# Tuning a nanobody against GFA, one residue at a time

Our target is the glutathione-dependent formaldehyde-activating protein GFA from Alphaproteobacteria, possibly a single domain of it: MPANPFNTPPPYEGGCACGAVRYRIEAETIGSRVCHCRICQKAMASPFLAVASFPKKAVTVTGETARWRSSERLWRHFCPKCGSSVTLEPLDGDRLGFPLATLDDPQSINPEMHIWVSAKVPWLMLSDGLPQYPEGSPEPYRTA

Our binder is a nanobody, which starts out as: EVQLVESGGGLVQAGGSLRLSCVASGITVSNNALAWYRQPPGNERDWVATILLDRIKYADSVKGRFTVSRDNAKNTLYLQMNSLEPEDTATYYCWDRNNRIWGQGTLVTVSS

Here is the predicted structure of the unmutated complex.
């Protein structure tokens, strides 16, 4: 997967707000997007989720997470001590998603698109010029 | 369906110039993350340049010699290559990061 040259190079580090859960990622992101869907809004208690996906083999996580199934296809992991959402784990299982806000440097990875903008809160104005999809995006993980 | 079609490759003498084109369909070149890559004979595919909105970044080996631009009306990405060297000989590919689509490539041969 070709790198996004506007991102800083790996490794990436991050974790939950209280420090009990930490992660380190040794690879370039598969892709990063801003999701405006209602599940992401509720799960993050926020108007959107900015997330980046990585190969599971490149990720090391320390500390215990709790998890819940937010859909037939997705586990969401969070820190049981502080509540921070830390990883998104598709059931198909060769990648993990990480909210950009949990990175030690959240500017290290740049979103590439907005998805589910049909559910975007109207008081949030998007002016970054990125592609906006009313629902799902092109599937970045379907290639290769 | 997204397609990328490169053209403009050919034989050029060292010191010369060439402009490559990448015509896109199924996307808008103005807002997708688009890149040029090149594969020298017998070697891996190397990054040349990426454009995203008004941001452009170049590989060190081509800075000052190559320029990326686009024509939104023609939905076309360009690579202007100046001061060509034999080491620039490669098949040049257009890449759309958002859809993970490669073009077919166009061969550039730089003779001494």
């Amino acid at each position: 997967m070709p790198a996004n040259p506007f991102n800083t190079p790996p490794p990436y580090e991050g974790g939950c707000a209280c420090g009990a859960v930490r992660y380190r990622i040794e690879a370039e992101t598969i892709g990063s997007r801003v999701c405006h869907c209602r599940i992401c809004q509720k799960a993050m208690a926020s108007p959107f989720l900015a997330v980046a996906s990585f190969p599971k083999k490149a990720v090391t996580v320390t500390g215990e997470t709790a998890r819940w199934r937010s859909s037939e296809r997705l586990w969401r992991h969070f820190c049981p001590k502080c509540g921070s959402s830390v990883t998104l784990e598709p059931l198909d299982g060769d990648r993990l998603g990480f909210p950009l806000a949990t990175l030690d440097d959240p500017q290290s990875i740049n979103p590439e698109m907005h998805i589910w903008v049909s559910a975007k809160v109207p008081w949030l104005m998007l002016s970054d010029g990125l592609p906006q999809y009313p629902e799902g995006s092109p599937e970045p993980y379907r290639t290769a | 369906e997204v397609q990328l079609v490169e053209s403009g490759g050919g034989l050029v003498q060292a010191g010369g110039s060439l402009r490559l084109s990448c015509v896109a369909s199924g996307i808008t070149v103005s807002n997708n993350a688009l890149a040029w890559y090149r594969q020298p004979p017998g070697n891996e595919r190397d990054w040349v340049a990426t454009i995203l909105l008004d941001r452009i970044k170049y590989a060190d080996s081509v800075k000052g010699r190559f320029t990326v631009s686009r024509d939104n009306a023609k939905n076309t990405l360009y690579l202007q290559m100046n001061s060509l060297e034999p080491e620039d000989t490669a098949t040049y590919y257009c890449w759309d990061r958002n859809n993970r689509i490669w073009g077919q490539g166009t061969l550039v041969t730089v003779s001494s």

The site is mostly loop. It takes in the target's N-terminal tail, M1 to F6, along with T29 and I30, E112 and M113, and parts of the stretch from G129 to P140. The nanobody meets it with all three CDRs and some framework. We number each chain sequentially, without an antibody numbering scheme.

Every structure and binding effect you will see here is a computed prediction, and none has been measured. At each step we compare one replacement with the best design so far, which we call the reference.

## 1. N99M

We begin in CDR3, where the binder's N99 rests against the target's P138. With methionine here, the nanobody is predicted to bind far better, and N99M enters the reference.

M99 still meets P138, and a nonpolar chain probably suits the proline ring better than an amide does. Other changes may contribute: the binder's N31 gains a hydrogen bond to the target's G129 backbone, R55 gains one to N110, and R100 reaches A144.

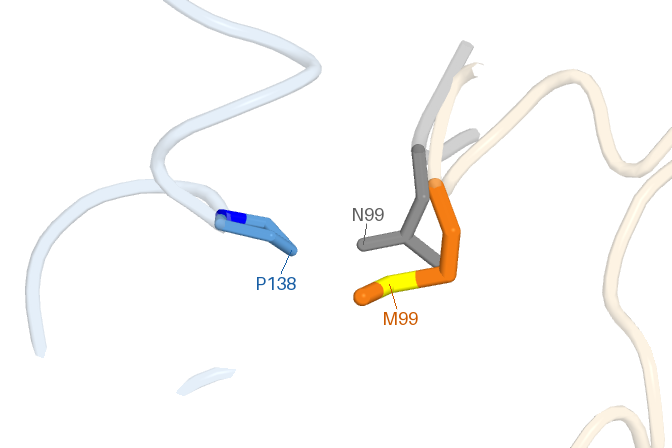
N99M beside the target's P138, with the old side chain gray, the new one orange and target residues blue. Only one of the repeated predictions is pictured each time, with dashes for its possible hydrogen bonds; the text follows the consensus of the predictions, so the two can differ.

## 2. R97I

Nearby, the binder's R97 forms a salt bridge with the target's E112, hydrogen-bonds to the P2 backbone and touches N4. Isoleucine is predicted to be very harmful.

The variant cannot be placed reliably on the target, so we have no new contacts to read. A hydrocarbon side chain offers neither charge nor hydrogen bonds, which is the likely problem.

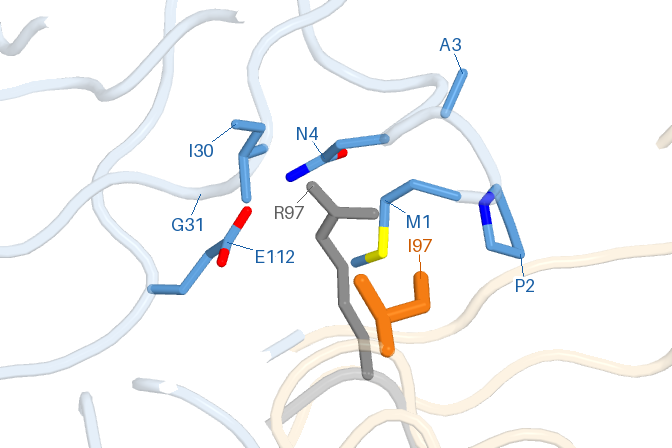
R97I, overlaid on the earlier pose, near the target's P2, N4 and E112.

## 3. I56V

In CDR2, the binder's I56 only grazes the target's F6. Trimming it to valine gives a design that is predicted to bind worse.

V56 grazes F6 too, and the binder's M99 picks up the target's P140. These contacts don't explain the loss.

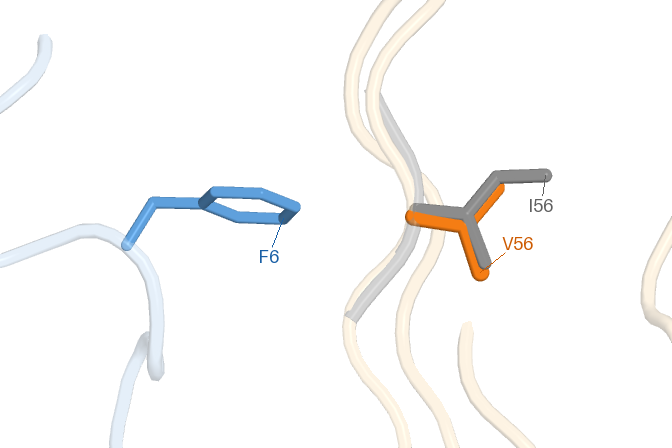
I56V and the target's F6.

## 4. T50F

The binder's T50, also in CDR2, lies against the target's P5 and F6. Phenylalanine in its place is predicted to be strongly harmful.

F50 keeps both neighbors and adds N4, while the binder's R97 loses N4 and M99 gains P140. The ring may be crowding the tail, or the threonine hydroxyl may be missed.

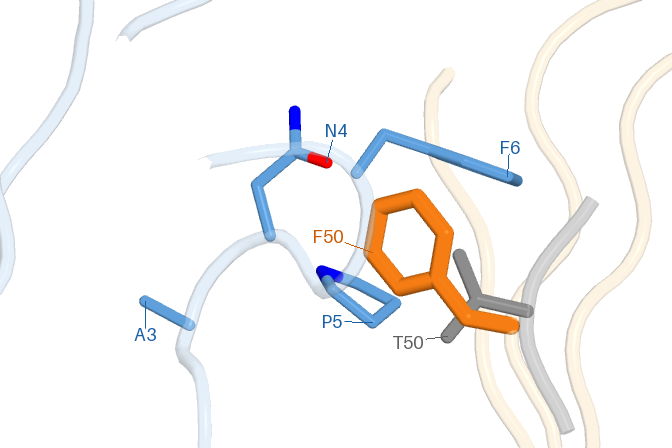
Target residues A3 to F6 around T50F.

## 5. L52W

The binder's L52 touches only the target's F6. What about tryptophan? It is predicted to be helpful, and the reference now carries L52W alongside N99M.

W52 keeps F6 and extends to the target's N110, P111, E112 and L130, although the binder's L53 gives up L130. The broad indole plausibly spans the space between the tail and the neighboring loops.

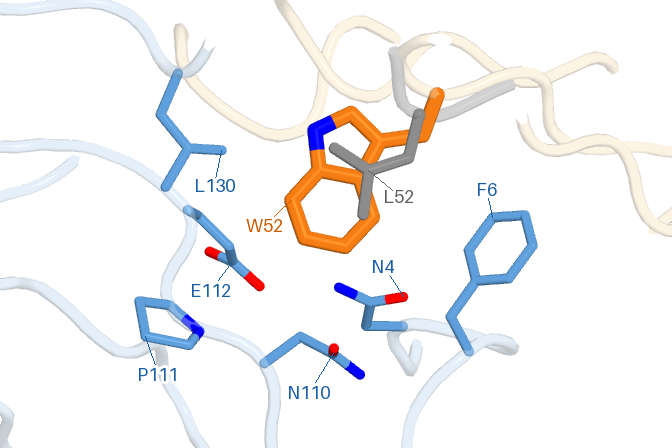
L52W among the target's F6, N110, P111, E112 and L130.

## 6. K57F

Further along CDR2, K57 lies against the target's P5 and F6 and hydrogen-bonds to the P5 backbone. The phenylalanine variant is predicted to bind much worse.

No dependable complex emerges. Lysine probably fits because it combines a slim, flexible chain with a hydrogen-bonding tip, and a phenyl ring has neither.

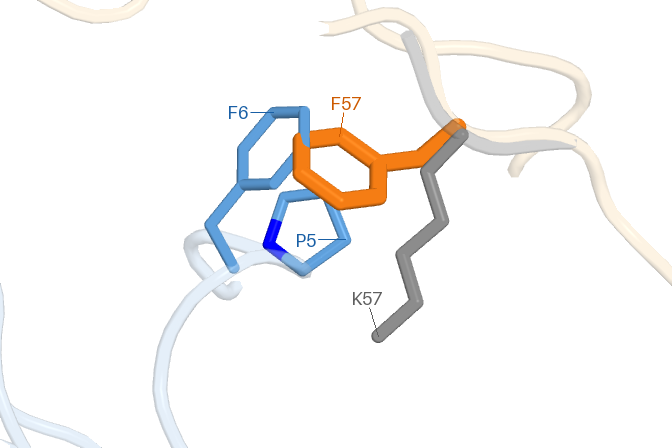
K57F, superimposed on the earlier pose, with the target's P5 and F6.

## 7. R55L

The binder's R55 touches the target's F6 and, in this reference, hydrogen-bonds to N110. Replacing it with leucine is predicted to be harmful.

L55 holds on to F6 but cannot make the hydrogen bond. That suggests a long side chain with a polar end is useful here.

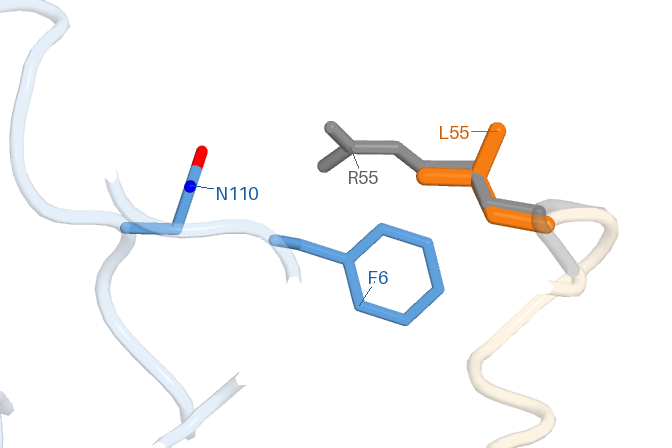
R55L next to the target's F6 and N110.

## 8. L53M

Now consider the binder's L53, which sits against the target's G129. With methionine, the design is predicted to bind worse.

M53 retains G129 and adds L130, so the contacts don't account for the result. Notice that touching more of the target is no guarantee of improvement.

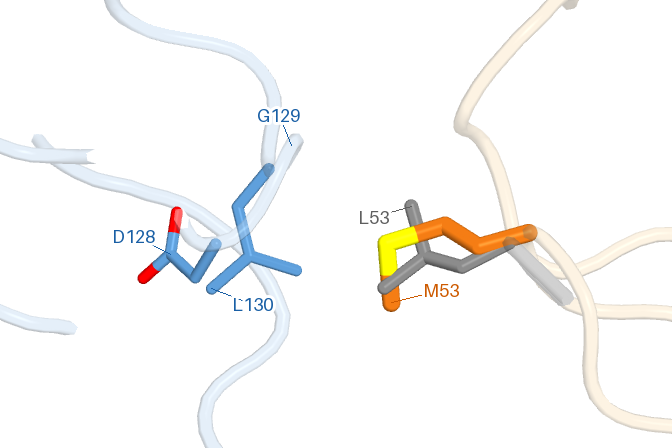
L53M beside target residues D128 to L130.

## 9. R97L

We return to R97, with its salt bridge to the target's E112 and its hydrogen bond to the P2 backbone. For leucine, the prediction is far worse binding.

L97 merely brushes the target's M1. Elsewhere, the binder's N31 loses its bond to G129, W52 loses E112 and M99 loses P138. Arginine seems to steady the interface well beyond its own position.

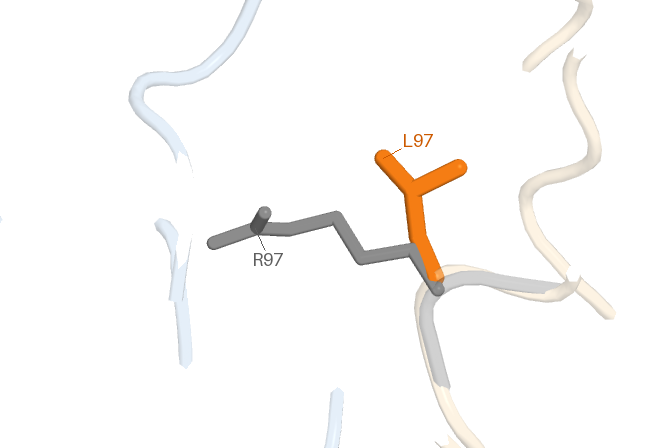
R97L, with the earlier binder laid onto the new pose and no target residue near enough to draw.

## 10. R97Q

Glutamine is a polar but neutral replacement for that same arginine, the partner of the target's P2, N4 and E112. It is predicted to be very harmful.

Q97 preserves the hydrogen bond to the P2 backbone, but the N4 and E112 contacts disappear, as does the bond from the binder's N31 to G129. Hydrogen bonding alone appears insufficient without arginine's charge and reach.

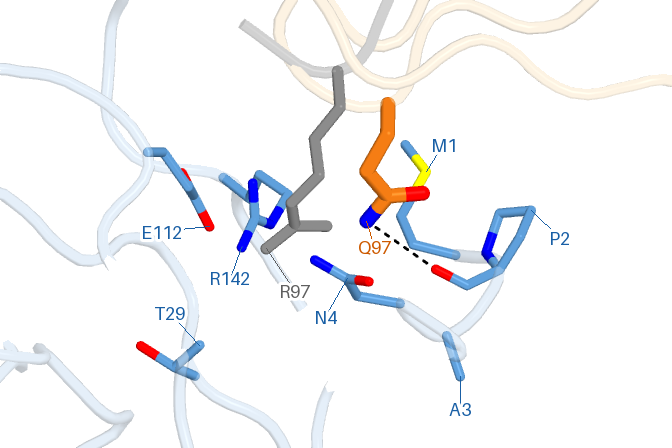
R97Q with target residues including P2, N4, T29 and E112.

## 11. I56D

Here aspartate replaces the binder's I56, which has just a glancing contact with the target's F6. The change is predicted to be harmless, with about the same result as the reference, so we keep isoleucine.

D56 skims F6 in the same way. Since a charged residue is tolerated, lost hydrophobic contact is an unlikely explanation for the valine result.

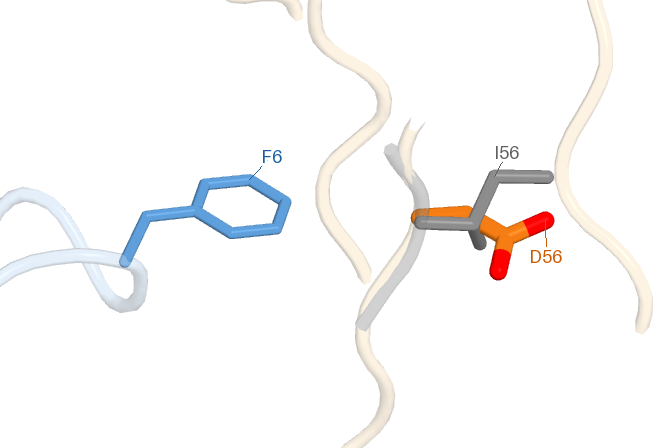
I56D near the target's F6.

## 12. W52Y

The binder's W52 covers the target's F6, N110, P111, E112 and L130. Exchange it for another aromatic, tyrosine, and the nanobody is predicted to bind far worse.

Y52 keeps F6, N110 and L130 and hydrogen-bonds to the P111 backbone. It no longer lies against P111 or E112, and the binder's R100 loses P140. The new bond apparently cannot make up for the indole's size and shape.

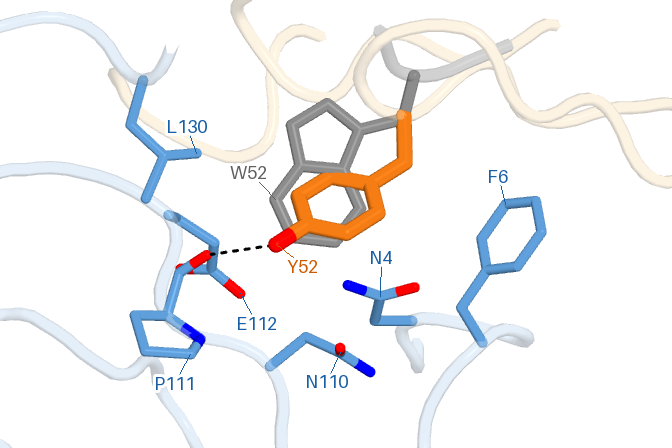
W52Y amid the target's F6, N110 to E112 and L130.

## 13. W52N

Asparagine puts a small amide where W52 spans the target's F6, N110 to E112 and L130. This replacement is predicted to do great harm.

The model finds no convincing placement for the variant. Together with leucine and tyrosine, that points to a need for a large, mostly nonpolar surface.

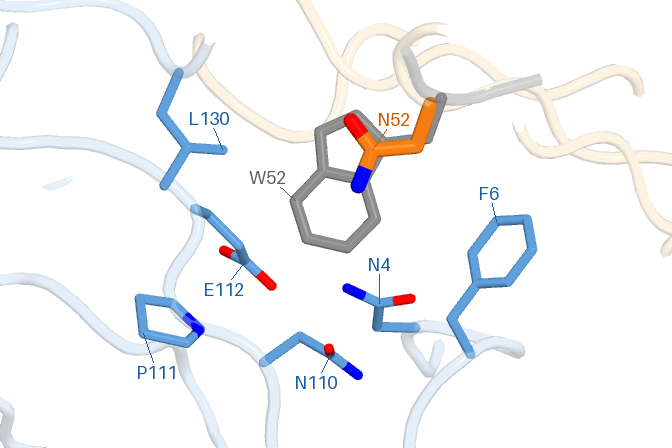
W52N, overlaid on the earlier pose, with the target's F6, N110 to E112 and L130.

## 14. A33I

Over in CDR1, the binder's A33 has no consistent contact with the target. With isoleucine, the design is predicted to bind better, and A33I joins N99M and L52W in the reference.

I33 reaches the target's E112, which the binder's W52 now releases. The larger side chain probably fills spare room beside the glutamate that R97 pairs with.

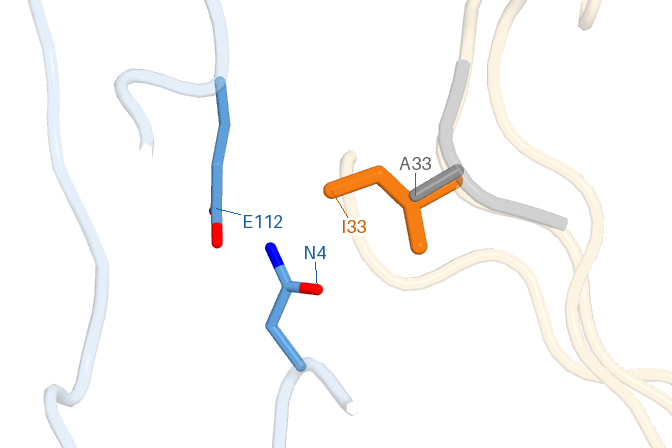
A33I with the target's N4 and E112.

## 15. R97P

In this reference, R97 hydrogen-bonds to the backbone of the target's P2, T29 and I30, touches N4 and pairs with E112. Proline is predicted to be severely harmful.

P97 touches only A3, and the nanobody shifts. Its I33 and W52 move onto the target's N4, W47 trades P5 for M1, Y37 leaves P2, and N31 loses its bond to G129. Losing arginine's polar network is the likely cause, perhaps compounded by proline's backbone constraint.

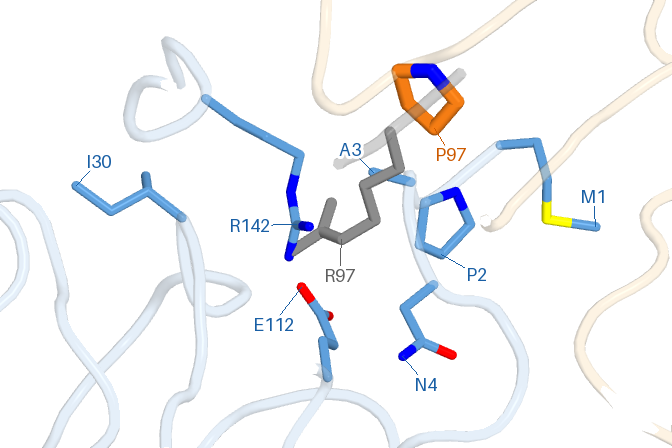
R97P and target residues including M1 to N4, I30 and E112.

## 16. N31S

The binder's N31, in CDR1, touches the target's G129 and P131 and hydrogen-bonds to the G129 backbone. Serine is predicted to be harmless but brings no clear gain, so the reference stands.

S31 retains only P131. The bond to G129 therefore looks dispensable, and its loss probably wasn't the main trouble with the R97 variants.

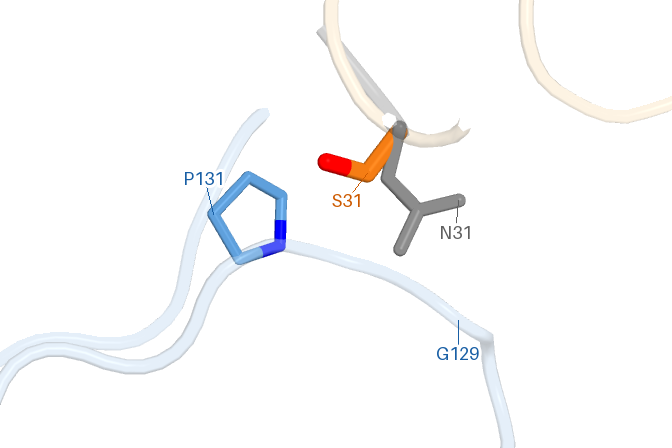
N31S by the target's G129 and P131.

## 17. T50I

Back at T50, against the target's P5 and F6, isoleucine keeps threonine's branching but is larger and wholly nonpolar. The variant is predicted to bind much worse.

I50 touches the same residues, while the binder's N98 loses the target's M113. As with phenylalanine, either added bulk or the missing hydroxyl could be responsible, and we cannot separate the two.

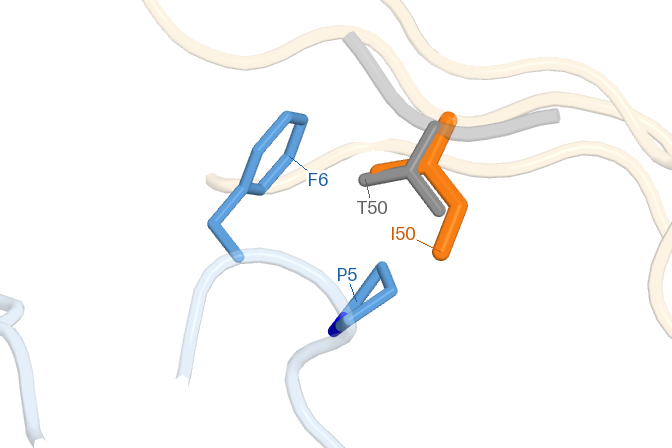
T50I against the target's P5 and F6.

## 18. W95N

At the base of CDR3, W95 lies against the target's M1 and P2. Asparagine here is predicted to be very harmful.

N95 makes no lasting target contact, though the binder's R97 gains A3. The indole likely gives the tip of the tail a nonpolar platform that a small amide cannot provide.

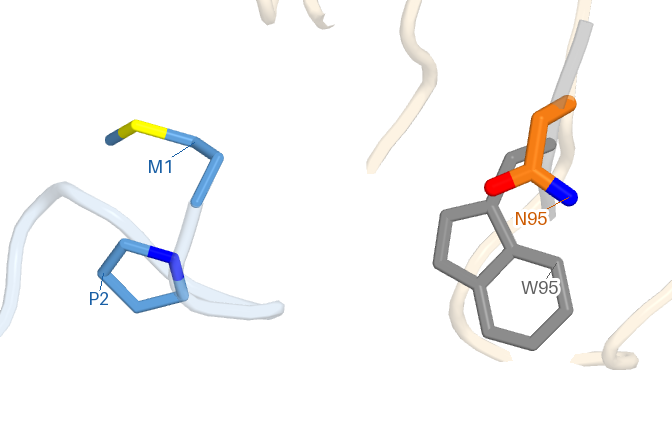
W95N with the target's M1 and P2.

## What the target wants

Our best design combines A33I, L52W and N99M, and is predicted to bind far better than the starting nanobody, with a confidently modelled interface: EVQLVESGGGLVQAGGSLRLSCVASGITVSNNILAWYRQPPGNERDWVATIWLDRIKYADSVKGRFTVSRDNAKNTLYLQMNSLEPEDTATYYCWDRNMRIWGQGTLVTVSS

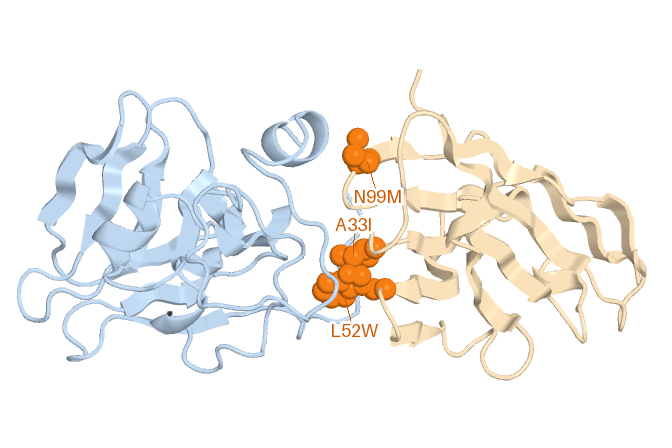
The whole final complex, with the target pale blue, the binder pale orange and the side chains that differ from the start as orange spheres.

Above all, the predictions favor arginine at binder position 97, pairing with the target's E112 and bonding to nearby backbone. Along the target's tail, they favor W95 against M1 and P2, with compact T50 and hydrogen-bonding K57 against P5 and F6. The binder's Y37, W47, N98, R100 and W102 also line the interface, but remain untested.

The predicted gains come from nonpolar side chains in particular places: methionine at 99 on the target's P138, tryptophan at 52 between F6 and the neighboring loops, and isoleucine at 33 beside E112. Leucine is preferred to methionine at 53, and arginine to leucine at 55, although that arginine's bond to N110 is absent from the final model. Position 31 tolerates serine, and 56 tolerates aspartate but not valine.

Finally, the predictions argue against removing the charge at 97, shrinking either tryptophan at 52 or 95, and placing bulky hydrophobic residues at 50 or 57.